# Minibinder substitutions against a bacterial HTH-like domain

The target was a bacterial HTH-like domain-containing protein, possibly represented here by a single domain.

Target sequence: MNVNELSEKLREMYRGASQGDAVVMVHLFGIKYANEIRESGASPKEIVLAAGMSESYGVEVNKGINLAKFVQVRT

Starting minibinder, 89 residues: SKRERIAEALRKIRELLSRYAERSAATDDDDEKGKLFAEVVVSIYEVIKKLGVPVEEVESDIRSIAKENGIKPIDIATIIFILKARNAQ

In silico complex, binder last:
Amino acid sequence: MNVNELSEKLREMYRGASQGDAVVMVHLFGIKYANEIRESGASPKEIVLAAGMSESYGVEVNKGINLAKFVQVRT
Amino acid sequence: SKRERIAEALRKIRELLSRYAERSAATDDDDEKGKLFAEVVVSIYEVIKKLGVPVEEVESDIRSIAKENGIKPIDIATIIFILKARNAQ
């Protein structure tokens, strides 16, 4: 997936969430798409900016990416 | 006893959350912050699993402890979400 496709997925998850859950969806996006993000070569900051979100959400995507490897190890 | 296991779990969780908050605040590296967050989530899960404590029994205390340490509401929400999701598996 490229940056534009990843940013669309992030936007869909963020905007589709109930009030109060939207920020957690940024962490879940990083978990769900960790491999695609790595293969894209794009930084978390590039992806969140392309989604129209603050650059500060980049660290939140990165938290999700790191959680994904622990989930993968345990399965 | 169950009460003793819960008390021990909360003691360990308090230490883990306090250390996460301190180490996360001590770095400006987003990659390091991400690693520290993953570490604390996994560590809390392992405490709960090892001591056989249901997440629901400690959830409100985890939220209170995290808030006391200045941990962001988004981190707290995700910690609880992940603990519940993995406990259901």

The target's site was mostly helical, with Val23 to Ile31 forming one part and Gly58 to Gln72 the other. It mixed nonpolar side chains such as Leu28, Leu67 and Phe70 with polar and charged ones such as His27, Glu60, Asn62 and Lys63. The binder faced it with helices 2 and 4.

Each mutant was built on the current lead, the best design up to that point, and compared with it. All structures and binding effects came from computation, not measurement.

## Asp31→Pro/Glu46→Asp

With Asp31→Pro/Glu46→Asp, the modelled complex seemed just as tightly bound. Binder Asp31 had hydrogen-bonded to target Asn62, whereas proline only grazed Asn62 and Asn66. The binder's Asp30 also lost its backbone hydrogen bond to Asn62, and position 46 had no lasting contact in either form. These bonds therefore appeared dispensable, and the starting design remained the lead.

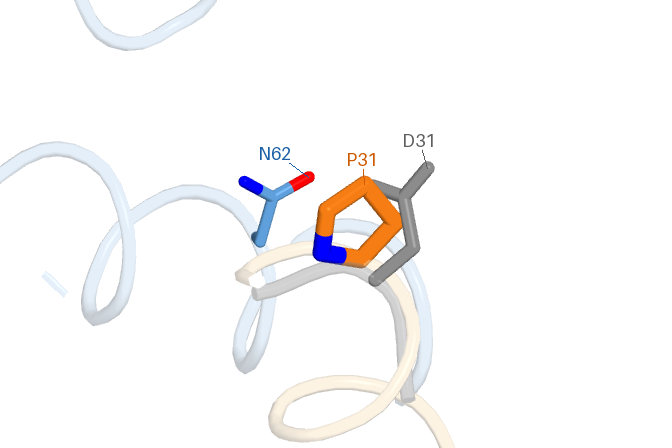
Asp31→Pro beside target Asn62, with the old side chain gray, the new one orange and target residues blue. Throughout, dashed lines are the polar contacts of just the one model drawn; the text goes by what most predictions agree on, which may be fewer bonds.

## Asp31→Glu/Lys35→Tyr

Against the target, the Asp31→Glu/Lys35→Tyr mutant was predicted to perform worse than the current lead. The longer glutamate kept the charge but lost the hydrogen bond to target Asn62. Binder Lys35 had only brushed target Asn66, while tyrosine leaned on target Phe70. Since the previous mutant had shed the Asn62 bond harmlessly, the tyrosine was a possible culprit despite its new contact, but it was never tested alone.

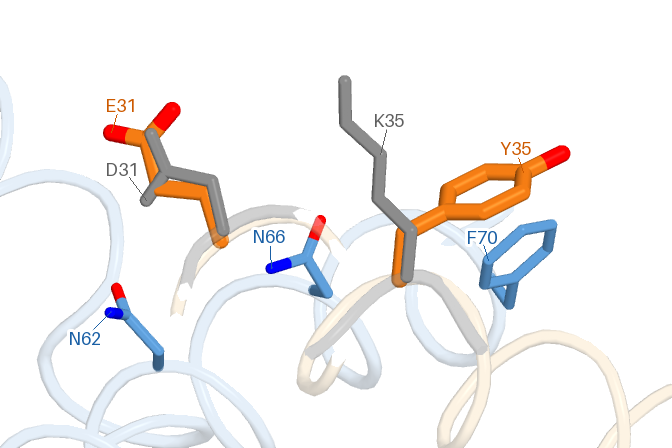
Asp31→Glu/Lys35→Tyr with target Asn62, Asn66 and Phe70.

## Lys33→Gly/Asp75→Phe

Of the current lead and the Lys33→Gly/Asp75→Phe mutant, the better predicted binder was the lead, by far. The mutant could not be placed reliably on the target. In the lead, binder Lys33 rested on target Val59, and binder Asp75 formed a salt bridge with target Lys63, close to the like-charged Glu60. Glycine removes a side chain and tends to loosen helices, while phenylalanine puts an uncharged ring among charges. Either could have done the damage.

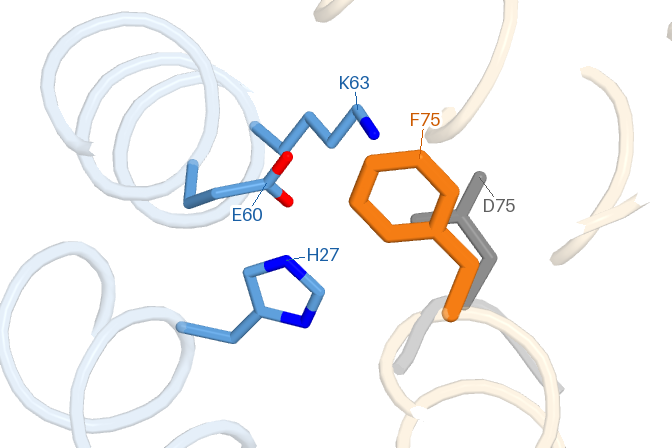
Asp75→Phe, laid onto the earlier design's pose, with target His27, Glu60 and Lys63.

## Phe37→Glu

With Phe37→Glu, the complex was predicted to be far more loosely bound, and no dependable binding arrangement emerged. Binder Phe37 had lain against target His27, Lys63 and Leu67, bridging both parts of the site. Glutamate might seem a good partner for Lys63, but it offers little nonpolar surface and is costly to bury. This position evidently relied on hydrophobic packing.

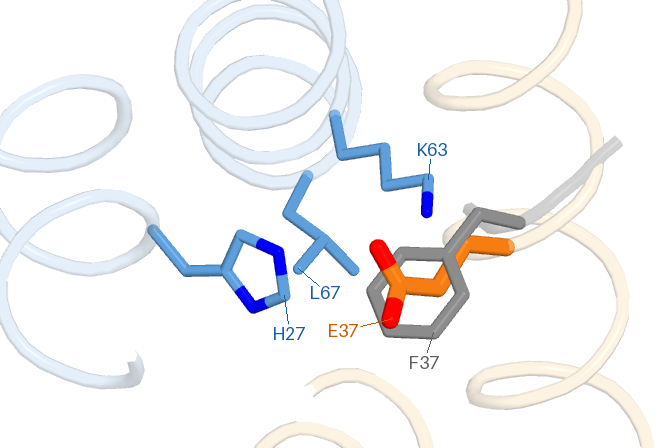
Phe37→Glu, laid onto the earlier design's pose, with target His27, Lys63 and Leu67.

## Lys33→Glu/Lys35→Arg

The Lys33→Glu/Lys35→Arg mutant performed on par with the current lead in the predictions. Binder Glu33 kept the contact with target Val59 and added packing and a salt bridge with target Lys63. Arg35, like the lysine before it, only skimmed target Asn66. The extra ion pair brought no net gain, perhaps because Lys63 already had a partner in binder Asp75. The pair was not kept.

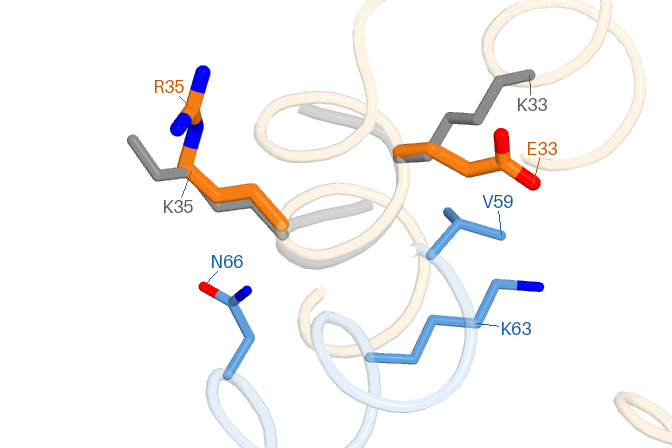
Lys33→Glu/Lys35→Arg with target Val59, Lys63 and Asn66.

## Phe37→Tyr/Lys72→Gln

Between the current lead and the Phe37→Tyr/Lys72→Gln mutant, neither was the better predicted binder. Tyrosine still covered target Lys63 and Leu67, though no longer His27, suggesting that an aromatic ring preserved what glutamate could not. In the binder's loop, Gln72 gave up the lysine's salt bridge with target Glu60 but also escaped the like charge of target Lys63. Those effects may have cancelled, and the lead was unchanged.

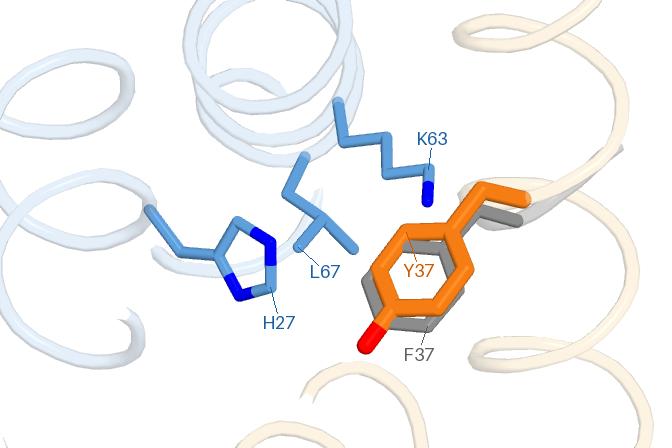
Phe37→Tyr with target His27, Lys63 and Leu67.

## Lys35→Gln/Ile74→Arg

With Lys35→Gln/Ile74→Arg, the modelled complex seemed as tightly bound as before. Binder position 35 stayed at the fringe of target Asn66. Binder Ile74 had touched target Val23 and Glu60, and arginine kept only Val23, forming no salt bridge with the glutamate. Binder Lys72 again lost both its attractive and its repulsive charge pairing without evident cost. Neither substitution was kept.

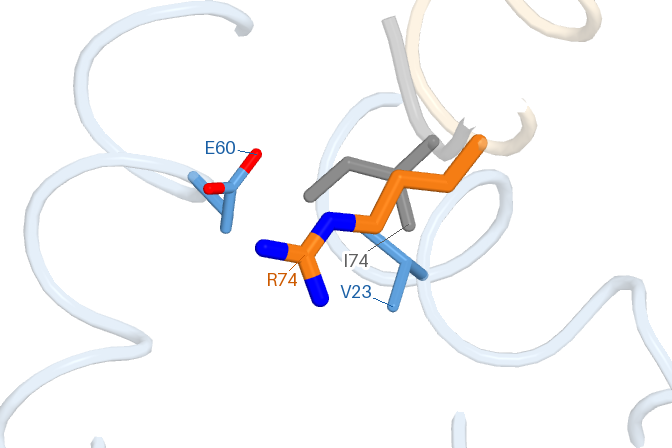
Ile74→Arg with target Val23 and Glu60.

## Asp30→Ser/Ile82→Val

Against the target, the Asp30→Ser/Ile82→Val mutant was predicted to outperform the current lead. At the start of binder helix 2, Ser30 kept the backbone hydrogen bond to target Asn62 but no longer leaned on Val59. In helix 4, Ile82 had only grazed target Ile31, whereas the smaller valine settled against Leu67, Phe70 and Val71. A closer fit to this nonpolar patch was a plausible cause, although the serine's share was not separated. Both substitutions were carried forward.

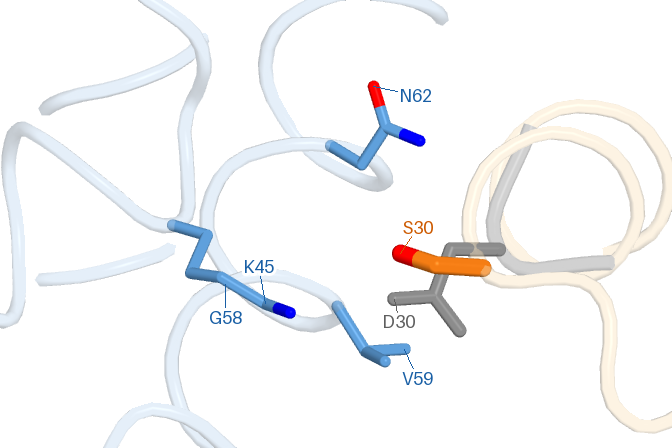
Asp30→Ser with target Lys45, Gly58, Val59 and Asn62.

## Val42→Gly/Glu56→Ser

Of the new lead and the Val42→Gly/Glu56→Ser mutant, the lead was much the better predicted binder. Binder Val42 had pressed against target Phe70, which glycine hardly reached. Binder Tyr45 and Val82 also lost that ring, although Ala38 picked it up. Position 56, in helix 3, made no sustained target contact either way. Disrupted packing around Phe70 was the likelier explanation, possibly compounded by glycine weakening helix 2.

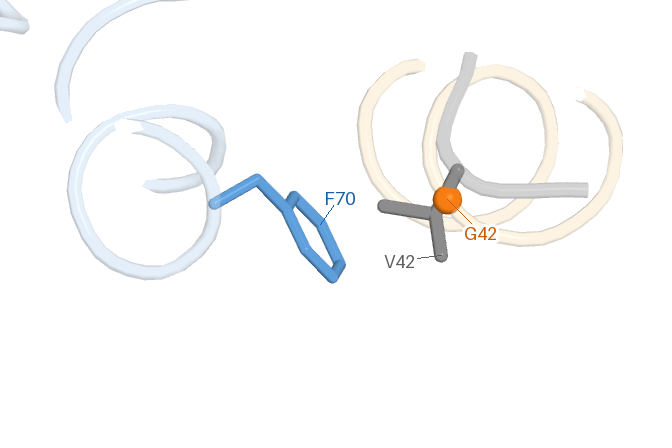
Val42→Gly with target Phe70.

## Leu16→His/Lys49→Arg

With Leu16→His/Lys49→Arg, the modelled complex seemed more loosely bound. Neither binder position, 16 in helix 1 or 49 in helix 2, had a persistent target contact before or after. The contacts did not explain the loss.

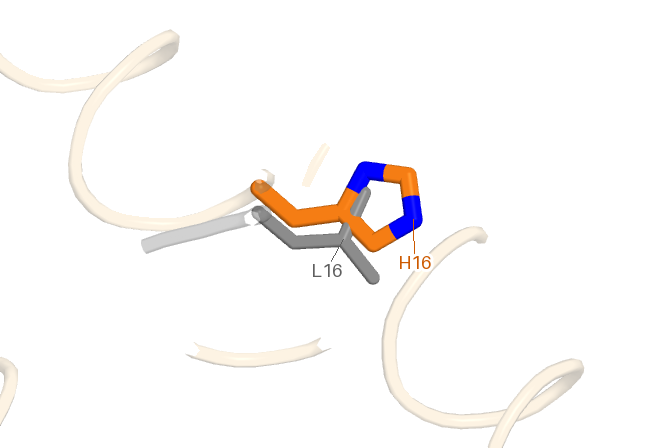
Leu16→His, with no target residue close enough to be drawn.

## Tyr45→Ile

The Tyr45→Ile mutant was predicted to perform far worse than the current lead. Binder Tyr45 had lain against target Phe70, and isoleucine held no contact at all. The effect spread to helix 4, where binder Val82 lost target Leu67 and Phe70, and binder Ile74 traded target Val24 for Glu60. Being hydrophobic was apparently not enough: the reach of the aromatic ring seemed to keep the binder seated.

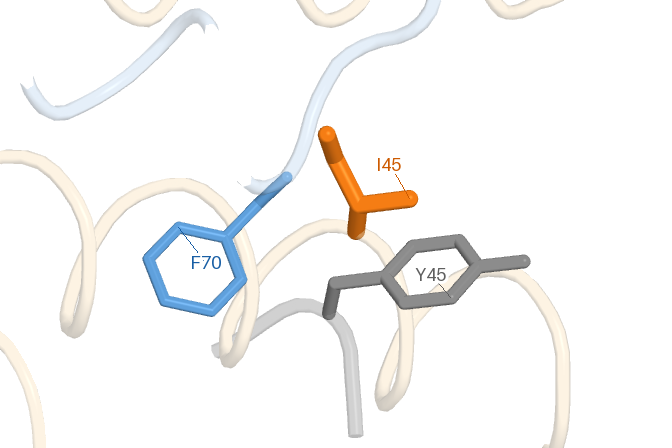
Tyr45→Ile with target Phe70.

## Leu16→His/Ser24→Asp

Of the current lead and the Leu16→His/Ser24→Asp mutant, the better predicted binder was the mutant. Both positions lay in binder helix 1, without steady target contacts. Binder Asp31 regained a hydrogen bond to target Asn62, but that bond had seemed dispensable earlier, so the contacts explained little. His16 had also appeared in the previous, unfavorable pairing, which pointed to the partner substitution as the difference, though an indirect effect of the combination was possible. Both were carried forward.

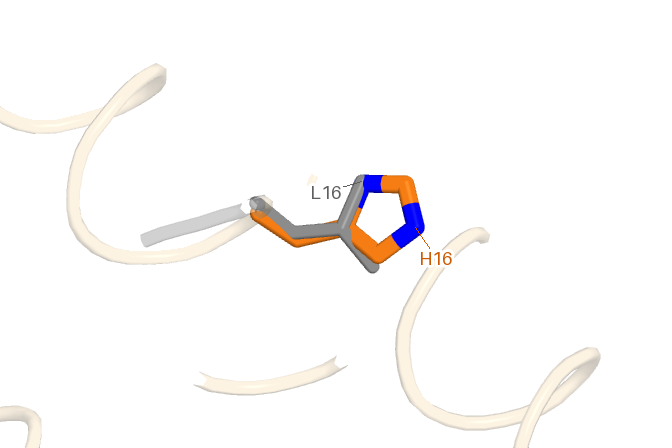
Leu16→His, with no target residue near enough to show.

## Val41→Met/Val82→Leu

With Val41→Met/Val82→Leu, the modelled complex seemed far more loosely bound. Binder Val41 had touched target Leu67 and Phe70, and methionine kept only Leu67. Binder Leu82 left target Leu67, Phe70 and Val71 for Ile31, the residue the original isoleucine had grazed. Binder Phe37 and Ile74 gained contacts with target His27 and Glu60, respectively, but binder Ser30 and Gln89 lost hydrogen bonds. The larger side chains probably fitted poorly and shifted the binder, though the blame could not be divided.

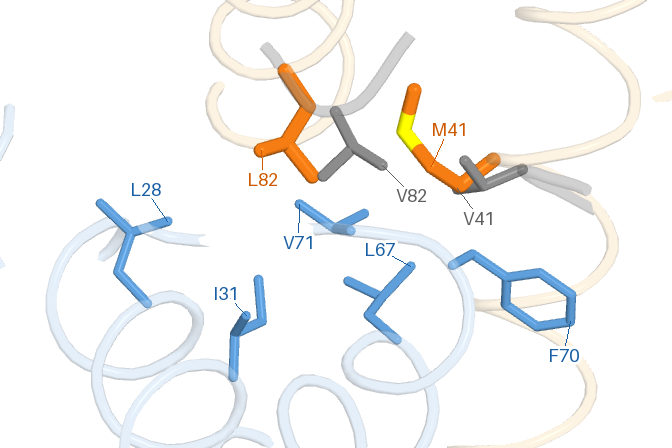
Val41→Met/Val82→Leu with target Leu28, Ile31, Leu67, Phe70 and Val71.

## Ala77→Val/Gln89→Ala

Against the target, the Ala77→Val/Gln89→Ala mutant was predicted to fare worse than the current lead. Valine firmed up the faint contact between binder position 77 and target Val24. At the binder's C-terminus, Ala89 lay against target Arg74 but lost the glutamine's hydrogen bond to the backbone of target Gln72. That lost bond, or a branched residue straining helix 4, may have outweighed the added packing.

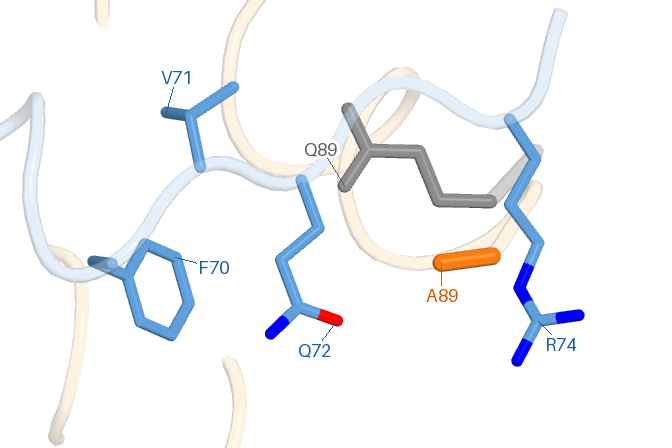
Gln89→Ala with target Phe70, Val71, Gln72 and Arg74.

## Ile74→Ser

Of the current lead and the Ile74→Ser mutant, the predictions favored the mutant as the better binder. Binder Ile74 had contacted target Val23 and Val24, while serine touched only Val23, so added packing was not the reason. Serine often suits the start of a helix, and a small polar group may have sat more easily at this edge of the site. That would fit the long arginine having brought no gain earlier. Ser74 was carried forward.

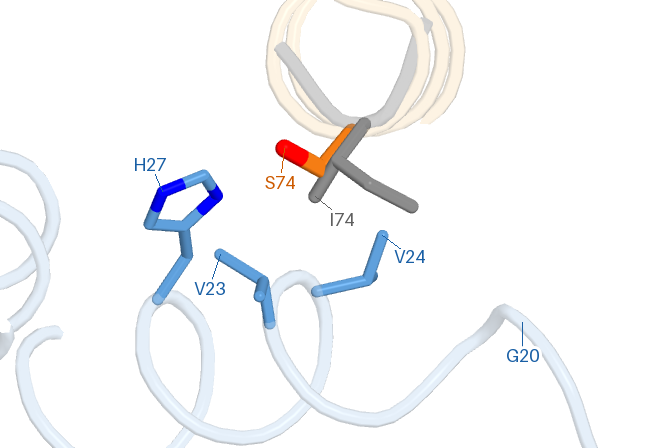
Ile74→Ser with target Gly20, Val23, Val24 and His27.

## Asp31→Arg

With Asp31→Arg, the modelled complex seemed no more or less tightly bound. Arginine gave up the hydrogen bond to target Asn62 and only brushed Asn62 and Asn66. As a lone substitution, it indicated that neither this bond nor the negative charge at binder position 31 mattered much. The lead kept Asp31.

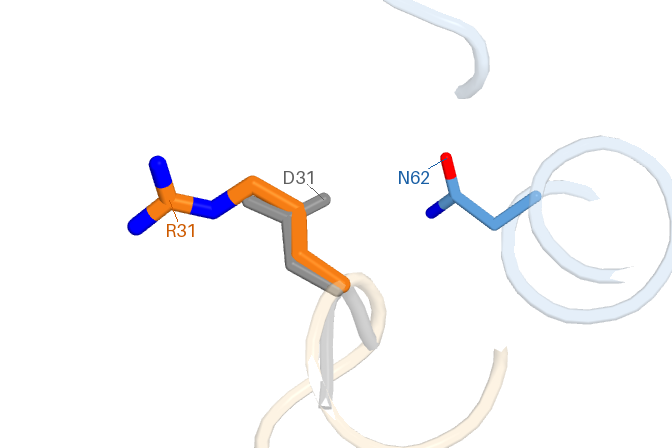
Asp31→Arg with target Asn62.

## Ala77→Ser

The Ala77→Ser mutant was predicted to perform on par with the current lead. Both side chains at this binder position made only glancing contact with target Val24, so the added hydroxyl presumably had little to gain or disturb. Alanine was retained.

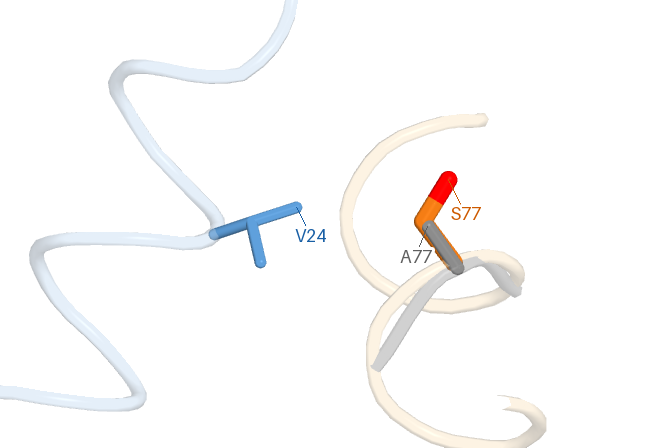
Ala77→Ser with target Val24.

## Ser74→Leu/Arg86→Thr

Of the current lead and the Ser74→Leu/Arg86→Thr mutant, the lead was by far the better predicted binder. Binder Leu74 touched target Val23, as serine had. Binder Arg86 had both lain on target Phe70 and hydrogen-bonded to its backbone, and the shorter threonine touched Phe70 and Val71 without that bond. Binder Val41 also lost target Phe70, and binder Val82 lost target Val71. Losing the arginine's anchor probably loosened this cluster, although renewed bulk at position 74 may have contributed.

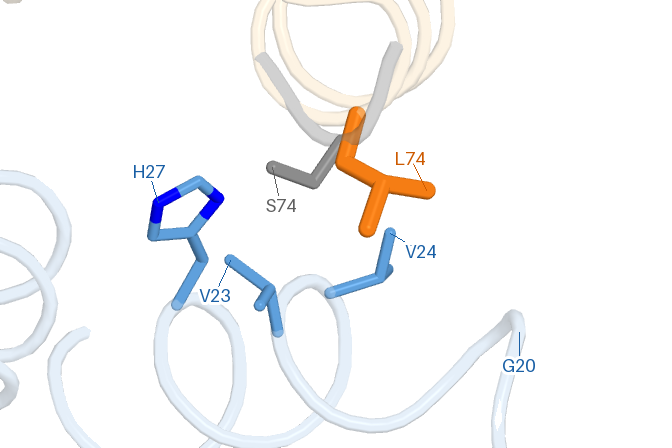
Ser74→Leu with target Gly20, Val23, Val24 and His27.

## The final design

The best design carried Leu16→His/Ser24→Asp/Asp30→Ser/Ile74→Ser/Ile82→Val. It was predicted to bind far better than the starting design, with a confidently modelled interface.

Final sequence: SKRERIAEALRKIREHLSRYAERDAATDDSDEKGKLFAEVVVSIYEVIKKLGVPVEEVESDIRSIAKENGIKPSDIATIIFVLKARNAQ

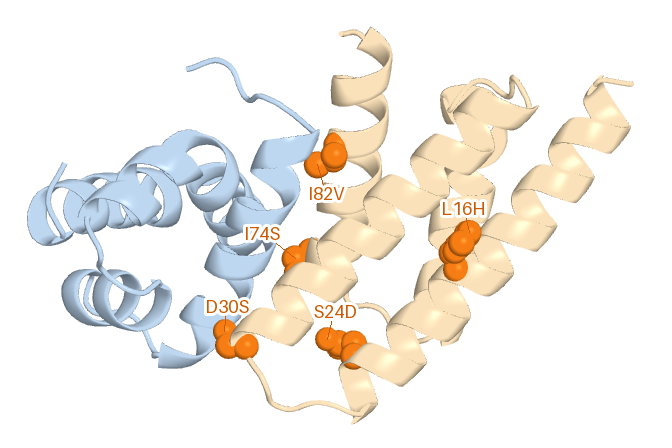
The whole final complex, with the target pale blue, the binder pale orange and the side chains that differ from the start as orange spheres.

## What this target wants from a binder

The predictions favored close nonpolar packing around target Leu67, Phe70 and Val71. On the binder, that meant an aromatic ring at 37, tyrosine at 45 and compact valines at 41, 42 and 82, with Arg86 reaching the backbone of target Phe70. Only the roles of positions 37 and 45 were isolated by single substitutions.

Around this core, the favored design had a small serine at binder position 74 beside target Val23. It also kept binder Asp75 paired with target Lys63, and the untested Thr78 and Phe81 against target His27 and Leu28, respectively. Binder positions 31 and 72 tolerated the loss of their polar bonds, and an extra salt bridge from 33 brought no net benefit.

The predictions disfavored glutamate at binder position 37 and isoleucine at 45. They also went against mutants with glycine in helix 2, larger side chains at 41 and 82, phenylalanine at 75 or threonine at 86, although these all came in pairs. New contacts at the margins never made up for lost packing on target Phe70.